Mutating a nanobody against a BrnT family toxin

The target was a bacterial BrnT family toxin: MVYTKNKSFSFEWDNLKSEKNLKKHGVSFELAMTVFDDPWAWITTDEKHSTVTEVREWIVGLSDNGVLVVVFTKRLHGKVYRIISARAASRRERRIYEDFKKLSF

The starting nanobody, numbered sequentially along its chain: QLQLVESGGGLVQAGGSLRLSCTASGRADRMGWFRQGPGKEREFVALILLSIDKPYYADSVKGRFTISRDNAKNTLYLQMNSLKSEDTAVYYCAAVYFDKSLETMDVYWGKGTRVTVSS

Predicted complex (target, then binder):
Amino acid sequence: MVYTKNKSFSFEWDNLKSEKNLKKHGVSFELAMTVFDDPWAWITTDEKHSTVTEVREWIVGLSDNGVLVVVFTKRLHGKVYRIISARAASRRERRIYEDFKKLSF
Amino acid sequence: QLQLVESGGGLVQAGGSLRLSCTASGRADRMGWFRQGPGKEREFVALILLSIDKPYYADSVKGRFTISRDNAKNTLYLQMNSLKSEDTAVYYCAAVYFDKSLETMDVYWGKGTRVTVSS
């Protein structure tokens, strides 16, 4: 499934993984992609779950419904973002997000 | 320690253009521009999330300002078009380096470059 917003990149995901993620975490991948519109998001590499051929990253940011943690990987030199999983941020992660928002620009 | 060197500020007539530059001494995860006008608090202008190469703008500058970068030179640009008197401010380059092992952010600010828009 490929989704494009008014952006320089588009999103994709496996439909079965999206359905499983919604059942497990209560978060749709449609909601997850809205995190990429948050200028105050922070992004880091997920070294535990990255492989030589697939670098996985987290984005933690405000979605249309709360702060999420979204795991993604880049495809086609950053023109496509594949969403792998998404969940609500924990209380600790929300606190870190809010603190970083206050300390960063 | 990341150092930021700004340039490109000056005096310009309303409706004119300026291009600000900010050269960073190393890598950053987020870079952007803030400004502080006379008697005002510092306000957000534009930023870029470098890992996804996505720009974001304050509503007051959308369509007039463009943020961009040259990775080879570690340089961030702010192209300012259709300048207005209310754009008069000291413009600050800022960069964020995220240390993921410590879950900390280091924030670096330039000294600022003055932009004066005359009517």

All structures and binding changes described here were computed by a model, and none was measured.

1. Glutamine in place of the binder's Glu103 came out behind in the prediction. The glutamate had formed a salt bridge with the target's Arg92, which a neutral amide cannot do. Losing that attraction may have mattered, but the variant could not be placed reliably on the target, so its contacts were unknown. The starting design remained the incumbent.

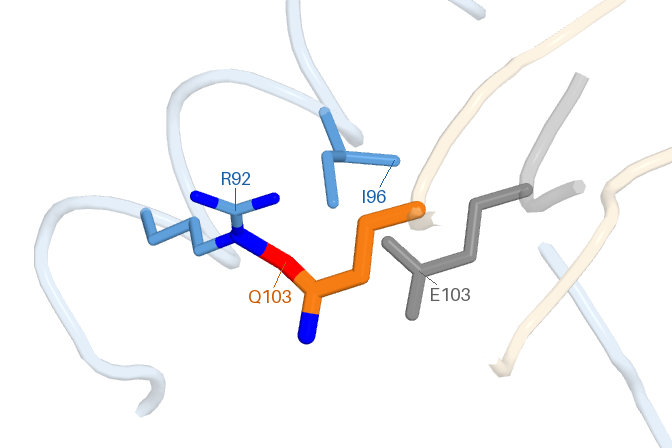
Glutamine (orange) in place of Glu103 (gray), with target residues Arg92 and Ile96 in blue. In every panel, a dashed line is a polar contact in that particular model; some don't hold up in repeat predictions, and the text doesn't count them.

2. Glutamine in place of Arg30, with tyrosine in place of Val96, was predicted to strengthen binding and became the incumbent. Both old residues had rested against the target's terminal Phe105, and Arg30 had hydrogen-bonded to its Ser104 and the backbone of Trp40 and Ala41. The pose shifted, setting Gln30 against target Trp42, Tyr96 against target Phe100, and binder Asp29 against target Ile43 and Thr44. The binder appeared to lean less on the target's tail and more on its strand and helix.

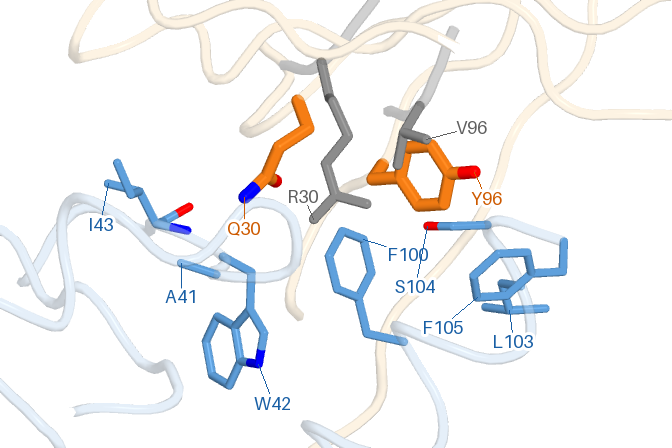
Glutamine in place of Arg30 and tyrosine in place of Val96, with target Trp42, Phe100 and Phe105.

3. Arginine in place of Gln30 left predicted binding about the same, and the incumbent kept glutamine. In another shift of pose, arginine traded target Trp42 for Trp40, Phe100 and a hydrogen bond to Ser104. Since undoing this mutation made little difference, Tyr96 probably supplied the previous gain, its ring offering target Phe100 a broader surface than valine could.

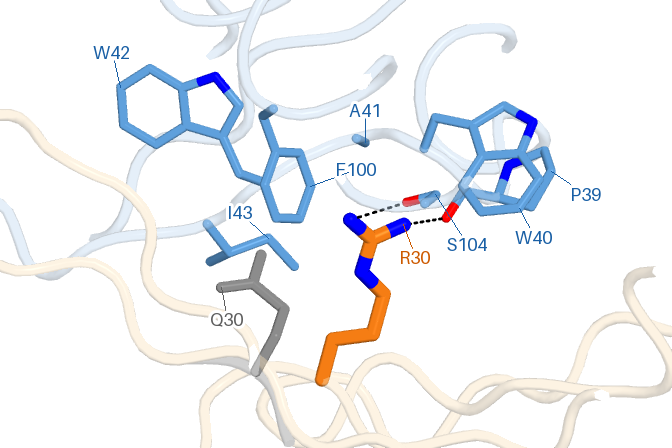
Arginine in place of Gln30, with target Trp40, Trp42, Phe100 and Ser104.

4. A variant with phenylalanine in place of Pro55 and leucine in place of Phe98 underperformed in silico. Position 55 had no lasting target contact in either form. Leu98 still met the target's Trp42, Thr44 and Ile96, but binder Asp29 lost its packing against target Ile43 and Thr44. Leucine may have filled the site less well than a ring, or the binder may have missed proline's rigidity.

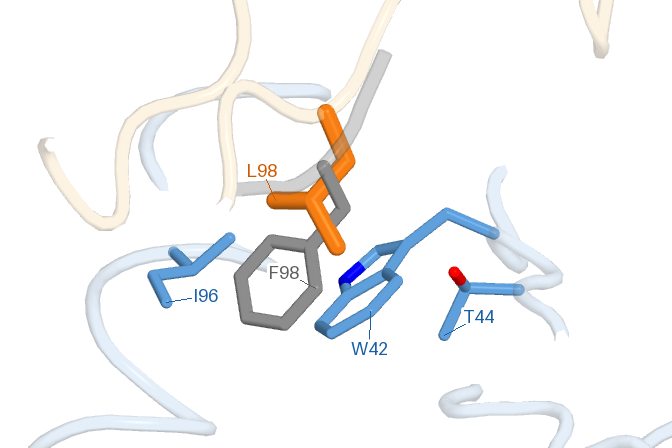
Leucine in place of Phe98, with target Trp42, Thr44 and Ile96.

5. Asparagine in place of Arg27, together with tyrosine in place of Pro55, was predicted to weaken binding. Arg27's salt bridge to target Glu47 disappeared, and neither new side chain settled against the target. Binder Lys100 paired with that glutamate instead, so the lost bridge was an uncertain explanation, and removing the proline could also have contributed.

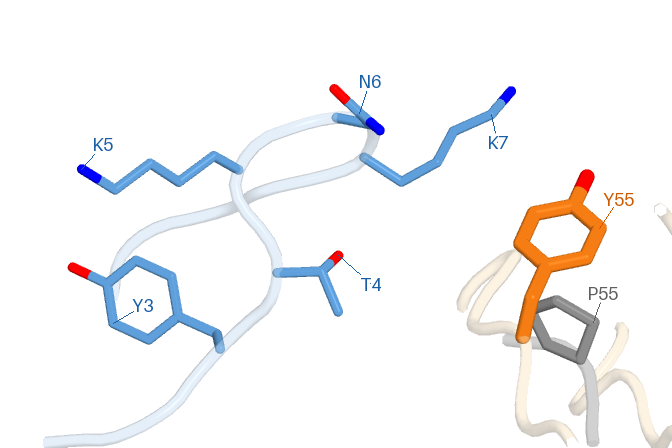
Tyrosine in place of Pro55, with target residues Tyr3 through Lys7.

6. With valine in place of Ile52 and tyrosine in place of Phe98, the binder was predicted to bind more weakly. The shorter valine still touched target Ile43 and Tyr81 but no longer reached Phe72, and binder Ser51 lost a hydrogen bond to target Lys74. Tyr98 kept phenylalanine's partners. The contacts pointed toward position 52, although a cost from tyrosine's hydroxyl could not be excluded.

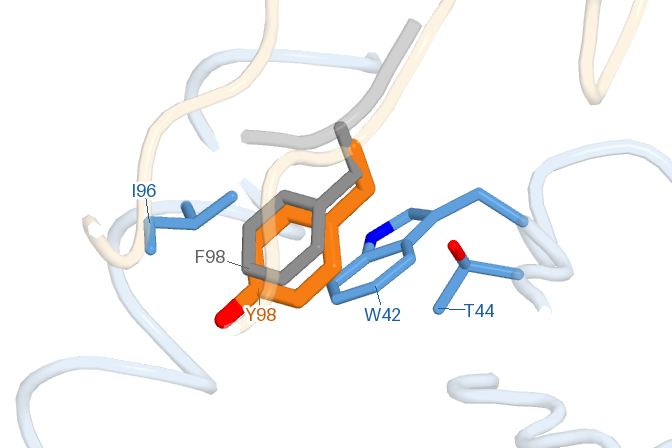
Tyrosine in place of Phe98, with target Trp42, Thr44 and Ile96.

7. Tyrosine in place of both Gln30 and Val107 came out far behind in the prediction. Gln30 had lain against target Trp42, while Val107 had no consistent partner. The variant yielded no trustworthy complex, so the contacts could not show which bulky ring was responsible, or whether both were.

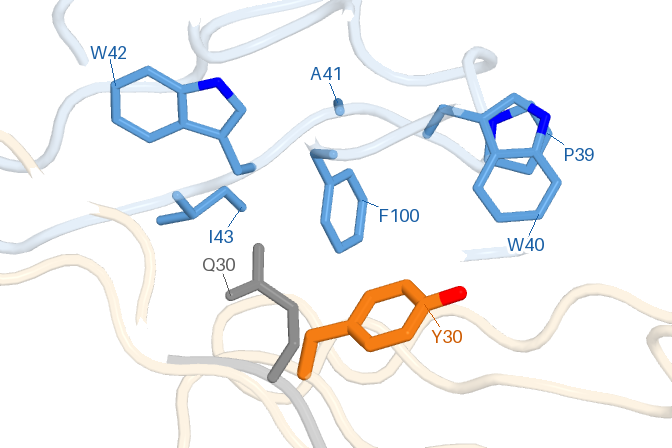
Tyrosine in place of Gln30, with target Trp40, Trp42 and Phe100.

8. Serine in place of Phe98 was predicted to be severely damaging. The phenyl ring had covered a largely nonpolar patch formed by the target's Trp42, Thr44 and Ile96, spanning a strand and a helix. No dependable pose emerged with serine. As this was the only mutation, it suggested that the patch needed a substantial hydrophobic side chain.

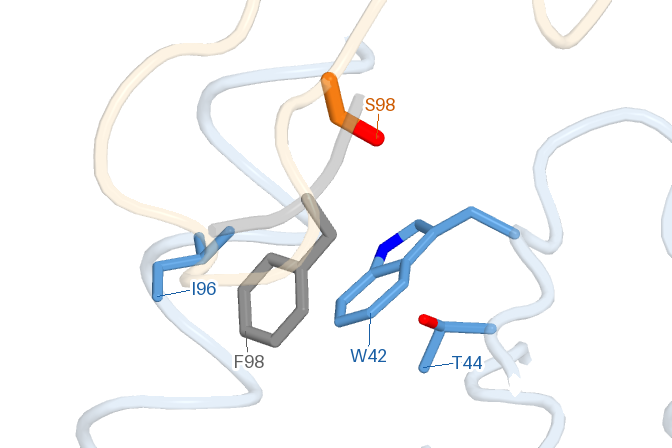
Serine in place of Phe98, with target Trp42, Thr44 and Ile96.

9. Leucine in place of Tyr56, with proline in place of Lys100, outperformed the incumbent in silico, and both were carried forward. Tyr56 had touched target Asp38 and Pro39, hydrogen-bonding to the former's backbone, whereas leucine lay against Pro39 and Trp40. Lys100 gave up a hydrogen bond to target Thr45 and a salt bridge to Asp46. Proline instead nestled against target Thr44 and Trp58, and binder Phe98 also reached that tryptophan. Together, the new nonpolar contacts seemed to outweigh the lost polar ones.

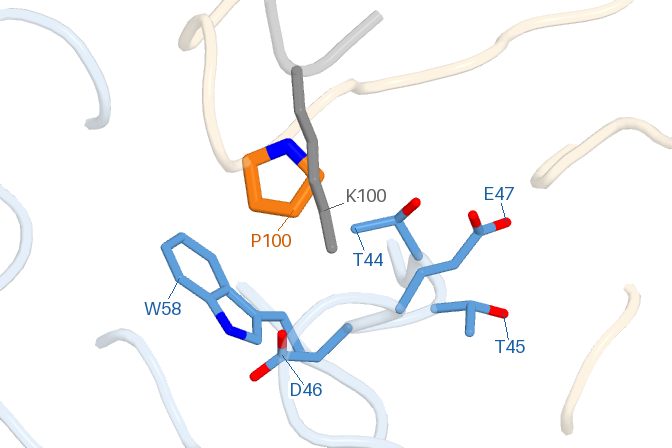
Proline in place of Lys100, with target Thr44, Thr45, Asp46 and Trp58.

10. Glutamine in place of Glu103 came out ahead in the prediction and joined the incumbent. By now the glutamate lay against target Arg92 without a salt bridge, close to the like charge of target Glu93. Glutamine kept the packing and backbone hydrogen bond with Arg92, and also touched and hydrogen-bonded to Glu93. The mutation that had fallen behind in the first variant probably helped here because it removed a repulsion instead of an attraction.

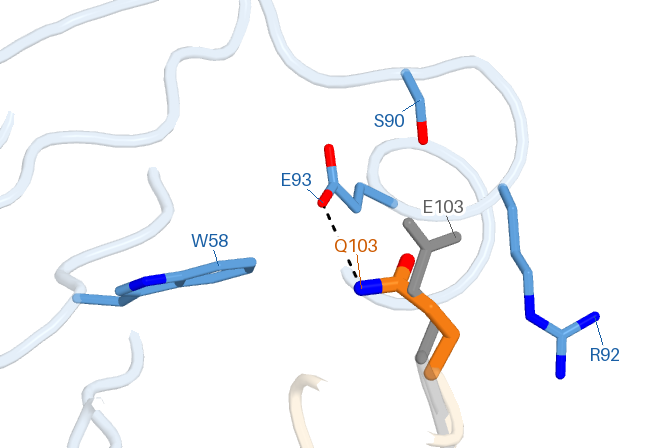
Glutamine in place of Glu103, with target Arg92 and Glu93.

11. Valine in place of Leu50 was predicted to weaken binding. Neither residue made a persistent contact with the target, so the interface did not explain the result. An effect on the shape of the binder's own loop was one possibility.

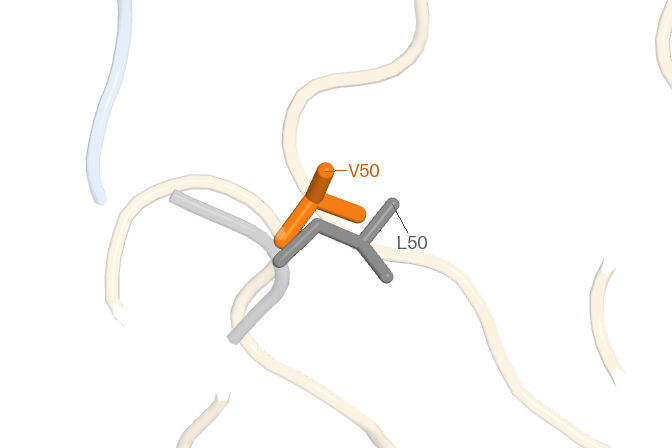
Valine in place of Leu50, with no target residue near enough to be drawn.

12. A variant with methionine in place of Leu49, glycine in place of Asp53 and tyrosine in place of Asp106 was predicted to bind more tightly and became the incumbent. Met49 retained target Ala41 and Ile43 but not Trp42, and binder Lys54 lost a hydrogen bond to the backbone of target Asp38. Positions 53 and 106 had no regular partners before or after. These contacts did not account for the gain, and no single mutation could be credited.

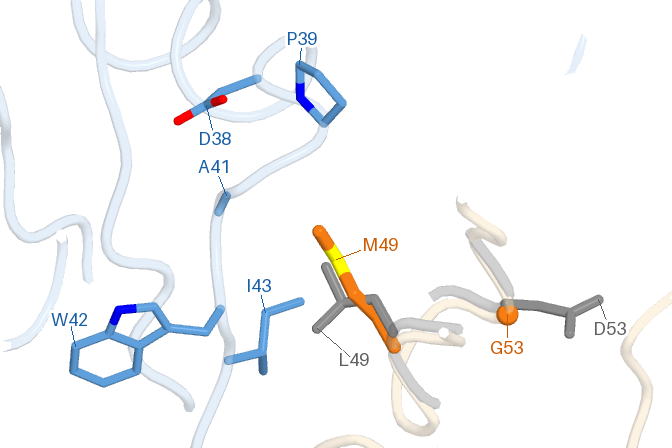
Methionine in place of Leu49 and glycine in place of Asp53, with target Asp38, Ala41, Trp42 and Ile43.

13. Threonine in place of Pro55, tyrosine in place of Leu56 and alanine in place of Tyr96 together underperformed in silico. Tyr56 touched target Pro39 but missed Trp40, and position 55 stayed unengaged. Ala96 still met target Phe100, though binder Leu47 no longer did. Thinner packing around those two target rings was a plausible cause.

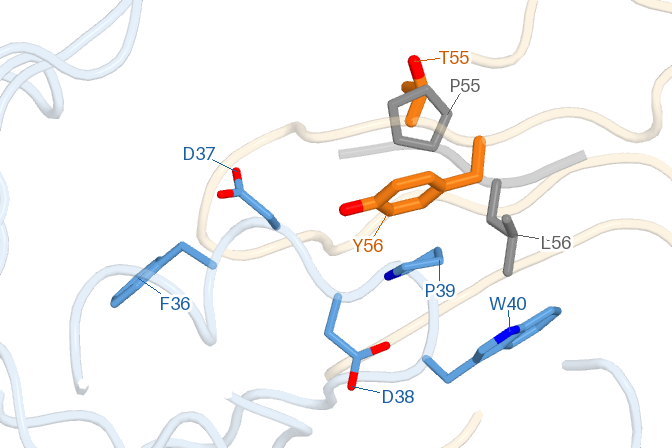
Tyrosine in place of Leu56 and threonine in place of Pro55, with target Asp38, Pro39 and Trp40.

14. Proline in place of Met49, with tyrosine in place of Leu56, was predicted to weaken binding greatly. The old side chains had covered the target's Pro39, Trp40, Ala41 and Ile43, and the new complex was too uncertain to interpret. Proline restricts the backbone and lacks an amide hydrogen, so it may have distorted the binder, but its effect was not isolated.

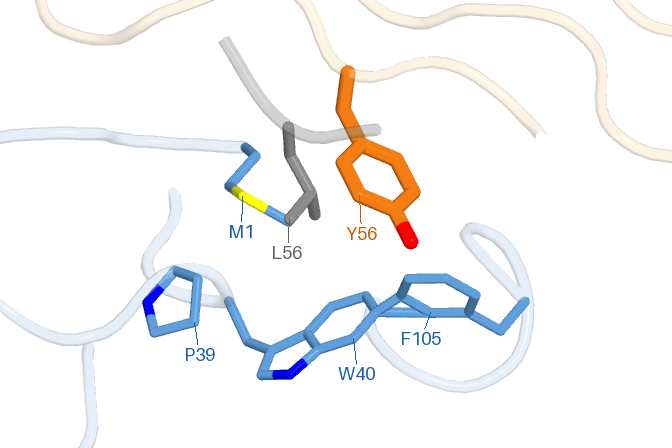
Tyrosine in place of Leu56, with target Pro39 and Trp40.

15. Valine in place of both Leu56 and Phe98 came out behind in the prediction. Val56 kept target Pro39 and Trp40. Val98 held on to target Trp42 and Thr44 but fell short of Trp58 and Ile96, while binder Pro100 lost its packing and Lys54 its hydrogen bond. New contacts elsewhere did not appear to compensate. The pattern again suggested that reach mattered at position 98.

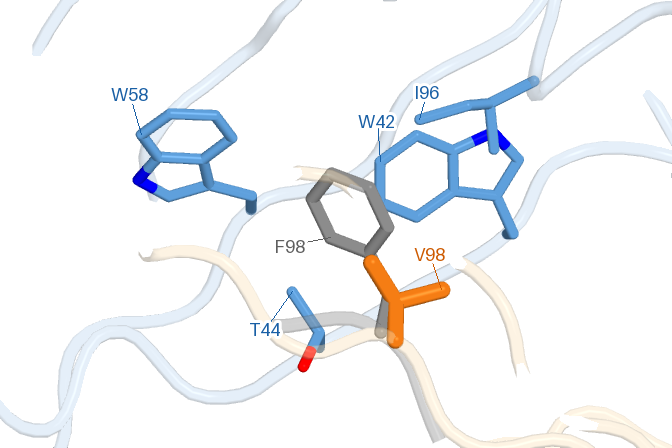
Valine in place of Phe98, with target Trp42, Thr44, Trp58 and Ile96.

16. The combination of lysine in place of Gln30, alanine in place of Tyr96 and glutamate in place of Gln103 was predicted to be highly damaging. Position 30 left target Trp42 and Ile43, and Ala96 lost target Phe100. Glu103 formed a salt bridge with target Arg92 but gave up the hydrogen bond to Glu93. The binder's Lys30, Phe34, Ala94 and Trp109 gathered on target Phe105, suggesting a return toward the starting design's reliance on the tail.

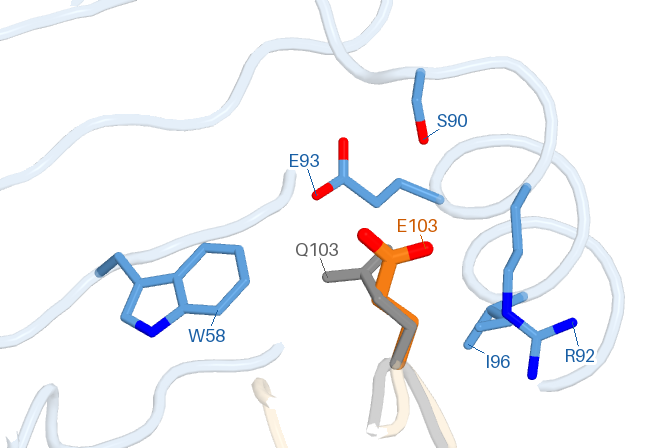
Glutamate in place of Gln103, with target Arg92, Glu93 and Ile96.

17. Histidine in place of Lys54, with phenylalanine in place of Val107, underperformed by a wide margin in silico. Lysine had donated a hydrogen bond to the backbone of target Phe36, whereas the shorter histidine only grazed the target's Lys7, Phe9 and Phe36. Phe107 gained a contact with target Phe105. Either the missing bond or the added bulk could have been responsible.

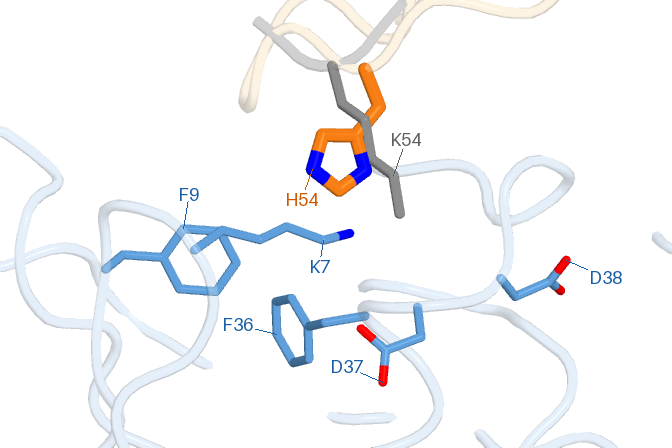
Histidine in place of Lys54, with target Lys7, Phe9 and Phe36.

18. With asparagine in place of Asp29 and leucine in place of Ser51, the binder was predicted to bind much more weakly. Asn29 preserved aspartate's contacts and added a hydrogen bond to the backbone of target Ile43, and binder Phe44 picked up target Phe105. Leu51 still touched target Ile43 but lost serine's hydrogen bonds to Glu57 and Lys74. Replacing a small hydroxyl with a hydrocarbon beside those charges seemed the likelier cause.

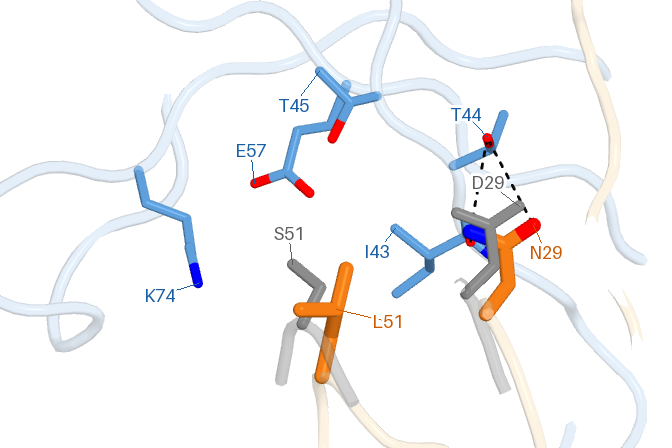
Leucine in place of Ser51 and asparagine in place of Asp29, with target Ile43, Thr44, Glu57 and Lys74.

The best design was variant 12, which had a confidently modelled interface and came out far ahead of the start in the prediction. Its accumulated mutations were Gln30, Met49, Gly53, Leu56, Tyr96, Pro100, Gln103 and Tyr106.

Its sequence: QLQLVESGGGLVQAGGSLRLSCTASGRADQMGWFRQGPGKEREFVALIMLSIGKPLYADSVKGRFTISRDNAKNTLYLQMNSLKSEDTAVYYCAAYYFDPSLQTMYVYWGKGTRVTVSS

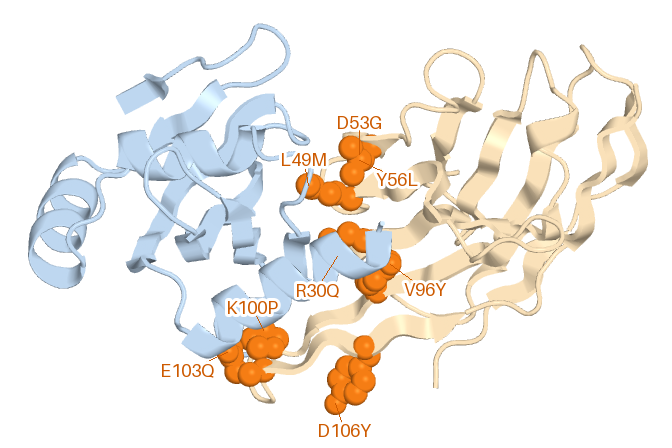
The final complex, with the target in pale blue, the binder in pale orange and the side chains that differ from the start as orange spheres.

The predictions favored a binder that covered the target's nonpolar strand and helix surfaces. That meant phenylalanine at binder position 98 against target Trp42, Thr44, Trp58 and Ile96, and tyrosine at 96 against target Phe100. As a pair, leucine at 56 and proline at 100 extended the coverage to target Trp40 and Trp58. Around this core, the favored polar residues were serine at 51 for target Glu57 and Lys74, lysine at 54 for the backbone of target Phe36, and neutral glutamine at 103 once target Glu93 lay close, although the evidence for 51 and 54 came from paired mutations.

The predictions disfavored a small side chain at 98 and valine at 50, along with combinations that shortened Ile52 or Tyr96, replaced Pro55, put proline at 49 or added a ring at 107. Variants that gained contacts with the target's terminal Phe105 all fell far behind in silico, so that tail appeared to be a poor substitute for the surface around the target's Trp42 and Phe100.